# Designing an antibody against toxin RelG

On a helix of the bacterial toxin RelG sits a glutamate that two heavy-chain loops of our starting antibody Fv meet at once, packing against it and hydrogen bonding to its backbone.

RelG sequence: MGYTLRYHPSVKTEDLPKLDKRTAARIREAIETRLLTAPEEYGEPLRRTLKGYWKLRVGDYRVVFRVRDSDILILGIIHRKEVYRVMEKKRTKDSKR

Starting Fv: VH: QVQLQESGPGLVKPSETLSLTCTVSGFDISKSAKHWVRQAPGKGLEWLGVIYRFGRTSYNTPFTSRLTISVDTSKNQFSLKLSSVTAADTAVYYCARLKGAGFAHWGQGTLVTVSS VL: EIVLTQSPDFQSVTPKEKVTITCRASQSVDENLHWYQQKPDQSPKLLIKHADDLLSGIPSRFSGSGSGTDFTLTINSLEAEDAATYYCQQNYRPPITFGQGTKLEIK

Here is the predicted structure of the unmutated complex.
Amino acid sequence: MGYTLRYHPSVKTEDLPKLDKRTAARIREAIETRLLTAPEEYGEPLRRTLKGYWKLRVGDYRVVFRVRDSDILILGIIHRKEVYRVMEKKRTKDSKR
Amino acid sequence: QVQLQESGPGLVKPSETLSLTCTVSGFDISKSAKHWVRQAPGKGLEWLGVIYRFGRTSYNTPFTSRLTISVDTSKNQFSLKLSSVTAADTAVYYCARLKGAGFAHWGQGTLVTVSS
Amino acid sequence: EIVLTQSPDFQSVTPKEKVTITCRASQSVDENLHWYQQKPDQSPKLLIKHADDLLSGIPSRFSGSGSGTDFTLTINSLEAEDAATYYCQQNYRPPITFGQGTKLEIK
Repeated sequence: MGYTLRYHPSVKTEDLPKLDKRTAARIREAIETRLLTAPEEYGEPLRRTLKGYWKLRVGDYRVVFRVRDSDILILGIIHRKEVYRVMEKKRTKDSKR
Repeated sequence: QVQLQESGPGLVKPSETLSLTCTVSGFDISKSAKHWVRQAPGKGLEWLGVIYRFGRTSYNTPFTSRLTISVDTSKNQFSLKLSSVTAADTAVYYCARLKGAGFAHWGQGTLVTVSS
Repeated sequence: EIVLTQSPDFQSVTPKEKVTITCRASQSVDENLHWYQQKPDQSPKLLIKHADDLLSGIPSRFSGSGSGTDFTLTINSLEAEDAATYYCQQNYRPPITFGQGTKLEIK
């Protein structure tokens, strides 16, 4: 038994295309080796309007995610300076449980 | 308040198994990774291994054949067993909690001496 | 396995002076590098996480910098209570590794 990794559709359509291959591979490795292993030990909780979400630091990028039971949902792969702006915009578009 | 405390025999004979228990309070042991670290007298810190939330373990390379880490969530405890010990295994043993990328919480440490 | 090499191994320092300790990683660890202080007969104490993020309750004379492979811990005005051994540690990739330590003594 372990964590199951899922990606919000906007990650694949909006975030990943902006990354060069080396950066994308580095981020994928970090997700697979750190988040799948211990998401709440490697991640840090976000605050304010993004309370309940977490971030994983990978260079200048932040992997924004949420954990429910054994599911890890990747919500964004966003430059560190833009996390709140971009995530608030994505969250406004979404209806979720 | 988060607390960890090591317990177990302070003296172990060569070739036998070193066995320690960490008793935890102040956090949900069933949702946390649980780590062991040791320090030989006058030496540096050495990570031994971890048991994760779902029971998977990861051991530092020199210990893969001798180390077992286990958990008893009903007692809020996790344990270390190191088989076939030698004088080189004499050390202070710590249990520790990694959170927010760093080991923010440590037990007080327990010295285990391997001697005839 | 990621090896962390600290420098110096030992330093004797006059109070009020600036102390610099370095940690070099054998491969990039991004900012996943943390600093600990350990006094005799005590458990390690986390000072700095993520290279430069000072923990609450740690004196502001402590600071950290670096990313990738080269990291520095600085104590700007050494106090007598800062006599201790300092360790860097990475958790970028298992196995978790520590530097060999830097022992600071007060002259």

That glutamate is E41, and the site around it includes the target's arginines R26, R34 and R57 and its N-terminus. Antibody residues are marked HC (heavy chain) or LC (light chain), and numbering runs sequentially along each chain. The structures here, and every effect on binding, are computed predictions rather than measurements. Each candidate is built on, and compared with, the parent sequence, meaning the best design so far.

## LC N91D

LC N91D, in CDR-L3, scores far below the parent sequence. The asparagine only grazes RelG Y42, yet with aspartate the antibody finds no reliable placement. So light a contact does not explain the loss, though partly burying a new charge could be costly.

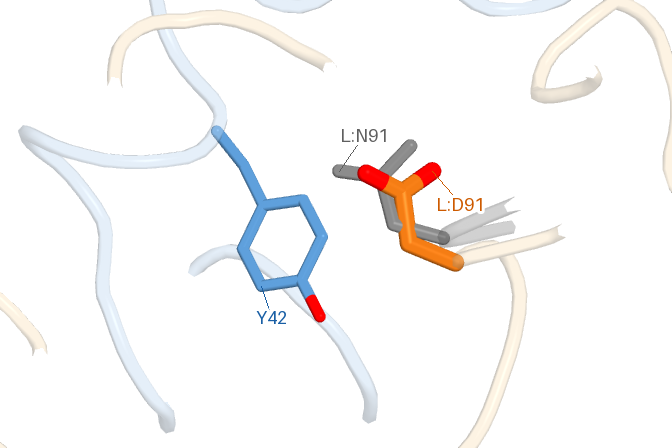
LC N91D beside RelG Y42, with the old side chain gray, the new one orange and the target blue. Each close-up shows one of several predicted models, with close polar atoms joined by dashes; a bond that most other predictions lack is treated as absent in the text.

## HC Y52F + LC E31S

Computed binding holds about level with HC Y52F + LC E31S. In CDR-H2, phenylalanine rests on RelG T37 and A38 as tyrosine does, which suggests the hydroxyl is dispensable. In CDR-L1, serine gives up the glutamate's faint contacts with RelG R57, G59 and R62, while neighboring LC D30 gains a hydrogen bond to the G59 backbone. Neither change is kept.

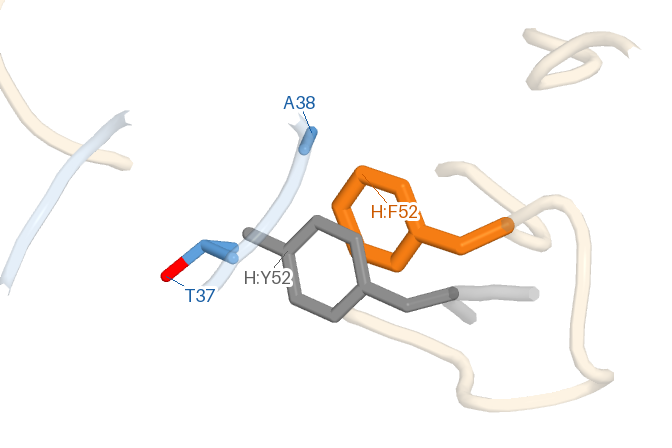
HC Y52F with RelG T37 and A38.

## HC Y52Q

HC Y52Q scores about the same as the parent sequence. Glutamine only brushes RelG T37, A38 and E41, and LC H50 leaves RelG E44. New polar contacts may compensate: HC R53 pairs with RelG E40, and LC E31 reaches RelG R26 and the G59 backbone. The tyrosine stays.

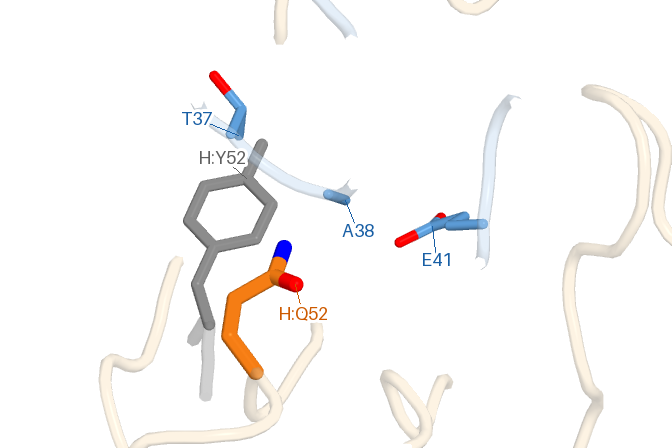
HC Y52Q with RelG T37, A38 and E41.

## HC Y52T

With HC Y52T, the modelled interaction gets much weaker. Where tyrosine lies against RelG T37 and A38, threonine yields no dependable complex. A short, beta-branched side chain may be unable to span the space that phenylalanine and glutamine can.

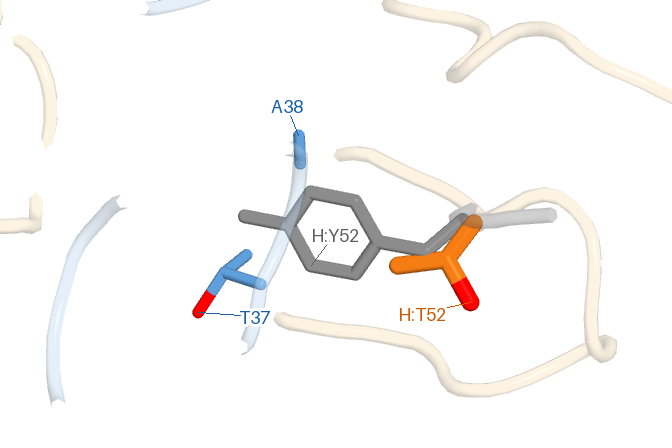
HC Y52T laid onto the parent's pose, near RelG T37 and A38.

## LC D30L

LC D30L, in CDR-L1, is computed to be roughly neutral. The aspartate's salt bridge to RelG R26 gives way to leucine packing against the same residue. Arginine offers both a charged tip and an aliphatic stem, and either seems to serve here. The parent sequence is unchanged.

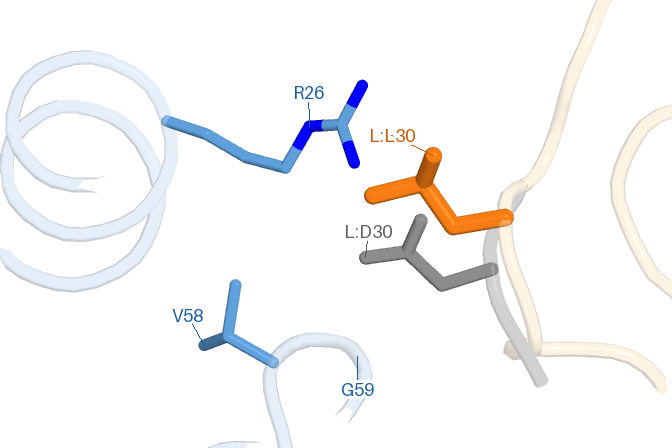
LC D30L with RelG R26, V58 and G59.

## LC N32Y

Computed binding goes up with LC N32Y, also in CDR-L1. Asparagine scarcely reaches RelG R34, whereas tyrosine lies against it and hydrogen bonds to the backbone of RelG R57. Next door, LC E31 gains a salt bridge to RelG R26 and a hydrogen bond to the G59 backbone, although LC H50 loses its packing on RelG E44. The long ring plausibly steadies the loop by linking a target helix and strand. This change is carried forward.

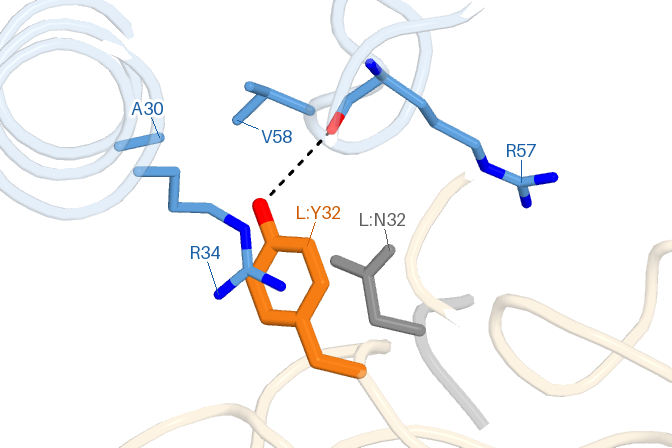
LC N32Y with RelG A30, R34, R57 and V58.

## HC H35T + HC A101R

HC H35T + HC A101R is computed to be strongly unfavorable. In the parent, both positions hydrogen bond to RelG E41, HC H35 from CDR-H1 and HC A101 through the CDR-H3 backbone. The candidate has no trustworthy binding pose. Losing the histidine or bringing an arginine near the target's own could be responsible, but the pair cannot be separated.

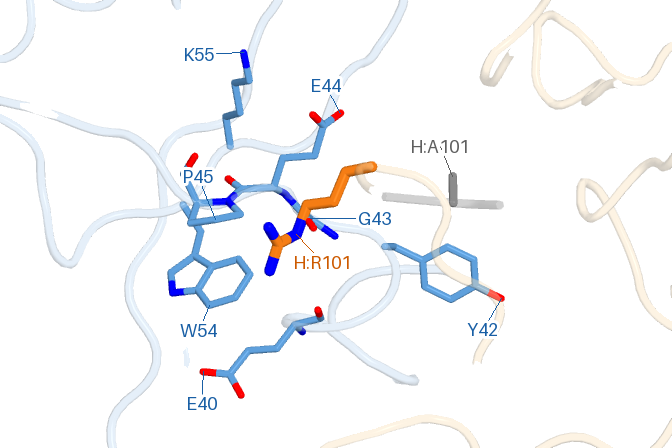
HC A101R laid onto the parent's pose, among RelG E40, Y42, G43, E44, P45, W54 and K55.

## HC F54Y + LC Y32E

The candidate carrying HC F54Y + LC Y32E scores far below the parent sequence. In CDR-H2, phenylalanine covers RelG M1, G2, Y3 and S70, while tyrosine shifts to D69, packing there and bonding to its backbone. The LC glutamate forms a salt bridge with RelG R34 and touches Y42, but drops the bond to the R57 backbone. Other contacts rearrange too, and this candidate alone cannot apportion the loss.

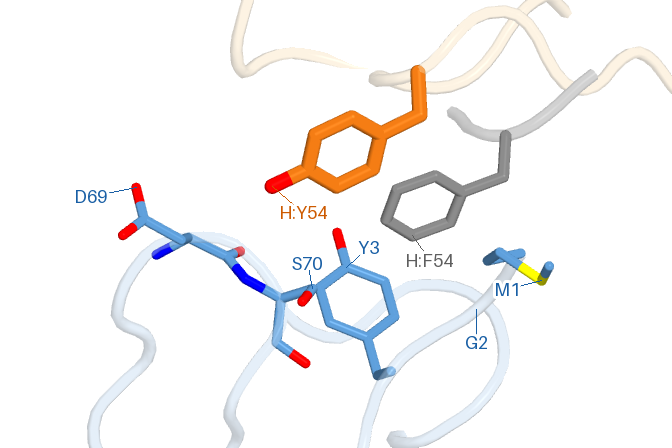
HC F54Y with RelG M1, G2, Y3, D69 and S70.

## HC Y52N

HC Y52N makes the modelled interaction weaker. Asparagine keeps none of the packing on RelG T37 and A38, and HC R53 loses its bond to the RelG D69 backbone, though LC N91 gains contact with RelG Y42. Across the substitutions here, reach seems to matter more than aromaticity: phenylalanine and glutamine are tolerated, while the shorter threonine and asparagine are not.

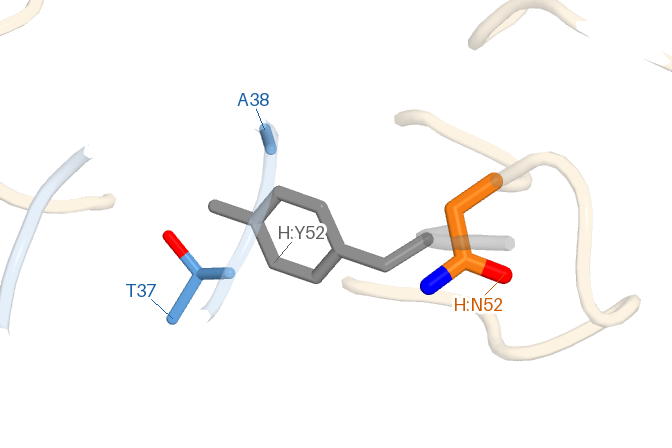
HC Y52N with RelG T37 and A38.

## HC A101D

HC A101D is computed to be favorable. The backbone hydrogen bond to RelG E41 survives, and the new carboxylate adds a salt bridge to RelG R34, which alanine cannot offer. That arginine now has an aromatic partner in LC Y32 and a countercharge from CDR-H3, a likely source of the gain. The change joins the parent sequence.

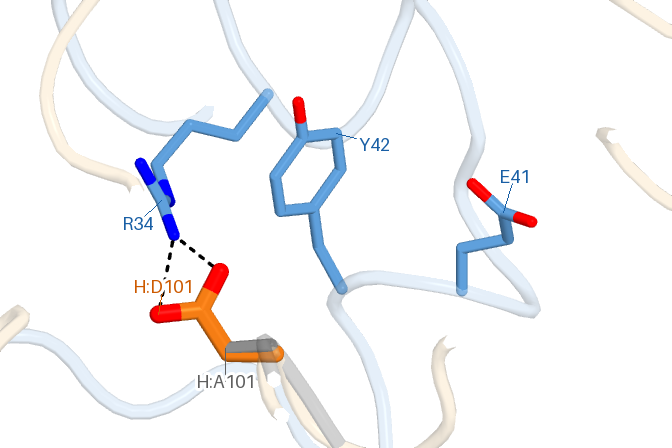
HC A101D with RelG R34, E41 and Y42.

## LC Y32G

Computed binding goes down sharply with LC Y32G. Glycine has no side chain to reach RelG R34 or R57. The damage also spreads: HC D101 loses its salt bridge to R34, and LC E31 lets go of RelG R26 and G59. The tyrosine therefore appears to organize contacts beyond its own.

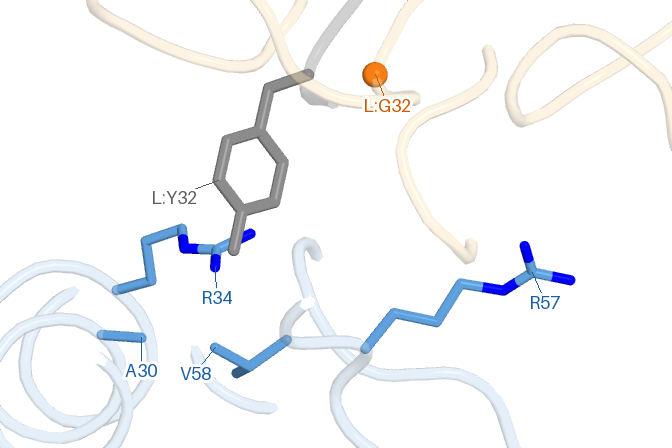
LC Y32G with RelG A30, R34, R57 and V58.

## HC R53S

HC R53S, in CDR-H2, scores far below the parent sequence. Arginine hydrogen bonds to RelG Y3 and the D69 backbone, while serine merely skims Y3. HC H35 and HC D101 also lose their bonds to RelG E41, and a new salt bridge from LC D53 to RelG R57 does not rescue the candidate. The long arginine may help seat the whole heavy chain.

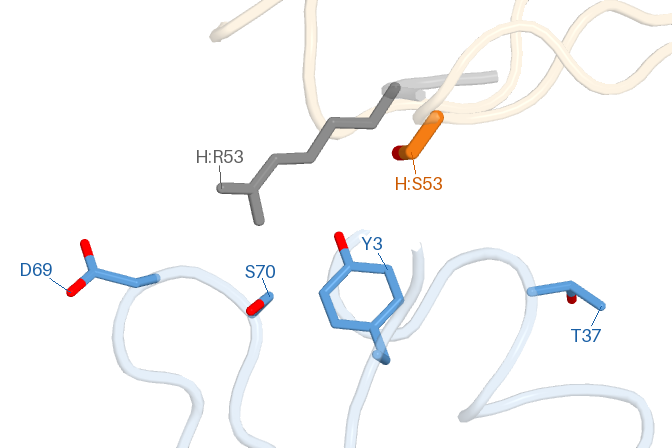
HC R53S with RelG Y3, T37, D69 and S70.

## HC D101Y

The modelled interaction gets much weaker with HC D101Y. Tyrosine keeps the backbone bond to RelG E41 and adds packing on E44, and the LC Y92 backbone picks up RelG R34. However, the salt bridge to R34 is gone. This position seems to reward a compact negative charge over extra surface.

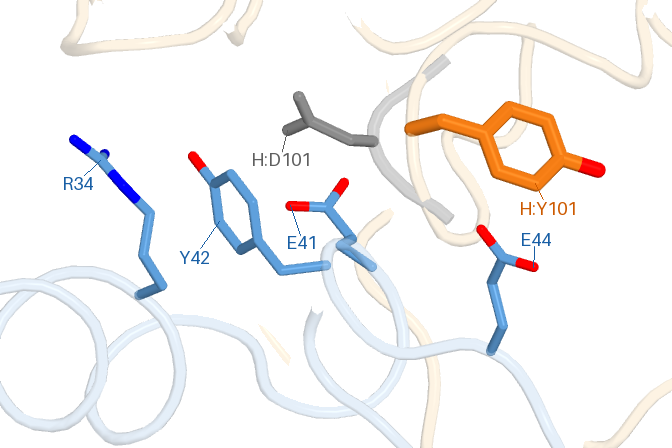
HC D101Y with RelG R34, E41, Y42 and E44.

## HC S58N + LC I96Y

HC S58N + LC I96Y scores above the parent sequence. HC position 58, in CDR-H2, makes no lasting target contact with either side chain. In CDR-L3, tyrosine hydrogen bonds to RelG Y42, which isoleucine does not reach.

The hold on RelG E41 is rebuilt as well, with a hydrogen bond from HC S32 and packing and a salt bridge from HC R97 replacing the bond from HC H35. HC Y52 comes off RelG A38, and HC K99 off RelG P45. The new tyrosine is the more visible change, but neither is tested alone. Both are carried forward.

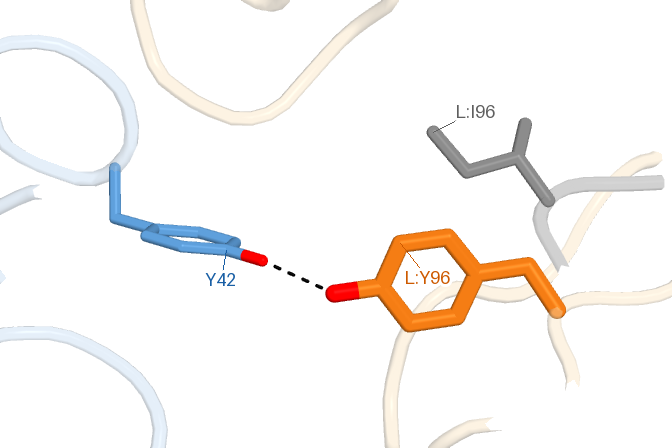
LC I96Y with RelG Y42.

## HC A33T

HC A33T, in CDR-H1, leaves computed binding essentially where it is. Threonine retains the backbone bond to RelG E41, adds one from its hydroxyl and packs against RelG Y42, which HC Y52 now engages too. Meanwhile E41 loses its bond from HC S32 and its packing with HC R97. This looks like an exchange of partners with no net gain, and the alanine stays.

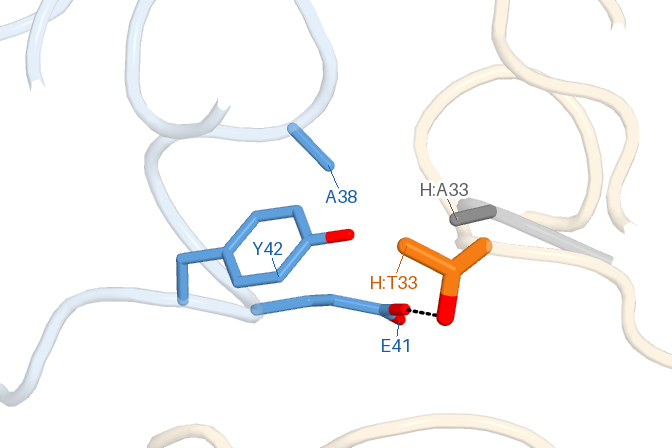
HC A33T with RelG A38, E41 and Y42.

## LC Y32E

On its own, LC Y32E is computed to be strongly unfavorable. Glutamate forms a salt bridge with RelG R34, but forfeits the ring's packing and the bond to the RelG R57 backbone. Farther off, HC S32 loses RelG E41, and HC R53 loosens its hold on RelG D69. With HC D101 already pairing with R34, a second acid probably adds too little to replace the ring.

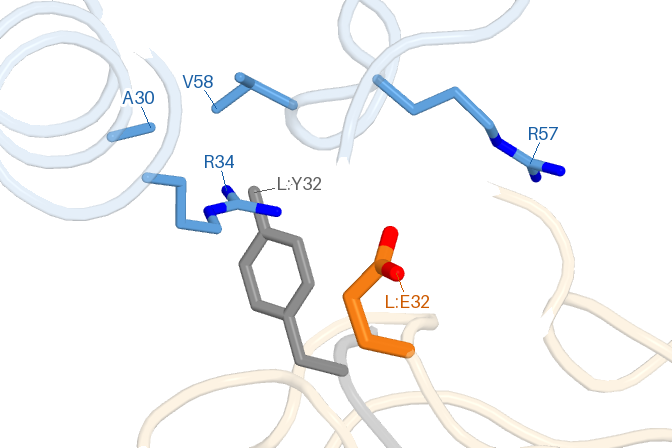
LC Y32E with RelG A30, R34, R57 and V58.

## LC H50D

With LC H50D, in CDR-L2, computed binding goes down steeply. Aspartate lies against RelG R57 as histidine does, but forms no salt bridge. Despite new contacts elsewhere, hydrogen bonds are lost from HC S32 and HC D101 to RelG E41, and from LC N91 to RelG R34. The local contact does not explain this, though another acid near LC D52, LC D53 and RelG E44 may concentrate too much negative charge.

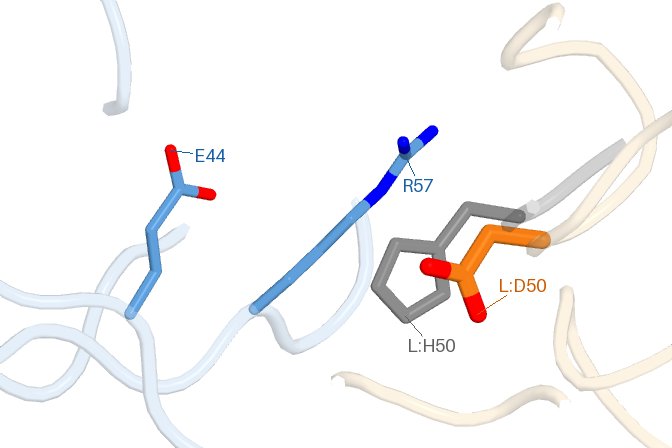
LC H50D with RelG E44 and R57.

## LC N32Y + HC A101D + HC S58N + LC I96Y

The best design carries these four changes, and its predicted binding is far stronger than that of the starting Fv, with a confidently modelled interface.

Final Fv: VH: QVQLQESGPGLVKPSETLSLTCTVSGFDISKSAKHWVRQAPGKGLEWLGVIYRFGRTNYNTPFTSRLTISVDTSKNQFSLKLSSVTAADTAVYYCARLKGDGFAHWGQGTLVTVSS VL: EIVLTQSPDFQSVTPKEKVTITCRASQSVDEYLHWYQQKPDQSPKLLIKHADDLLSGIPSRFSGSGSGTDFTLTINSLEAEDAATYYCQQNYRPPYTFGQGTKLEIK

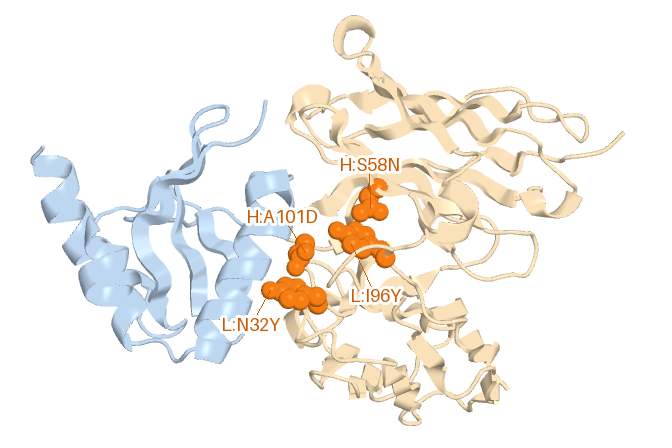
The final complex, with RelG pale blue, the antibody pale orange and the side chains that differ from the start as orange spheres.

## What RelG wants from a binder

The predictions favor an interface centered on RelG R34, E41 and Y42. R34 is best served by tyrosine at LC 32, which also reaches the target's R57 backbone, together with aspartate at HC 101. E41 takes backbone hydrogen bonds from CDR-H1 and CDR-H3, a hydroxyl from HC S32 and a countercharge from HC R97. Y42 finds a hydrogen-bonding partner in LC Y96, a residue tested only alongside HC N58.

Toward the edges, the models favor a long arginine at HC 53 to reach RelG D69, and they retain HC F54 over the target's N-terminus. HC 52 appears to need length more than a ring, LC 30 accepts aspartate or leucine, and HC 33 accepts alanine or threonine.

They disfavor short side chains at HC 52 and HC 53, glycine or glutamate at LC 32, and tyrosine in place of HC D101. Above all, the target's arginines do not make acids generally useful: a new carboxylate is predicted to help at HC 101, where it adds a salt bridge and preserves the existing contacts, but to hurt at LC 32, LC 50 and LC 91.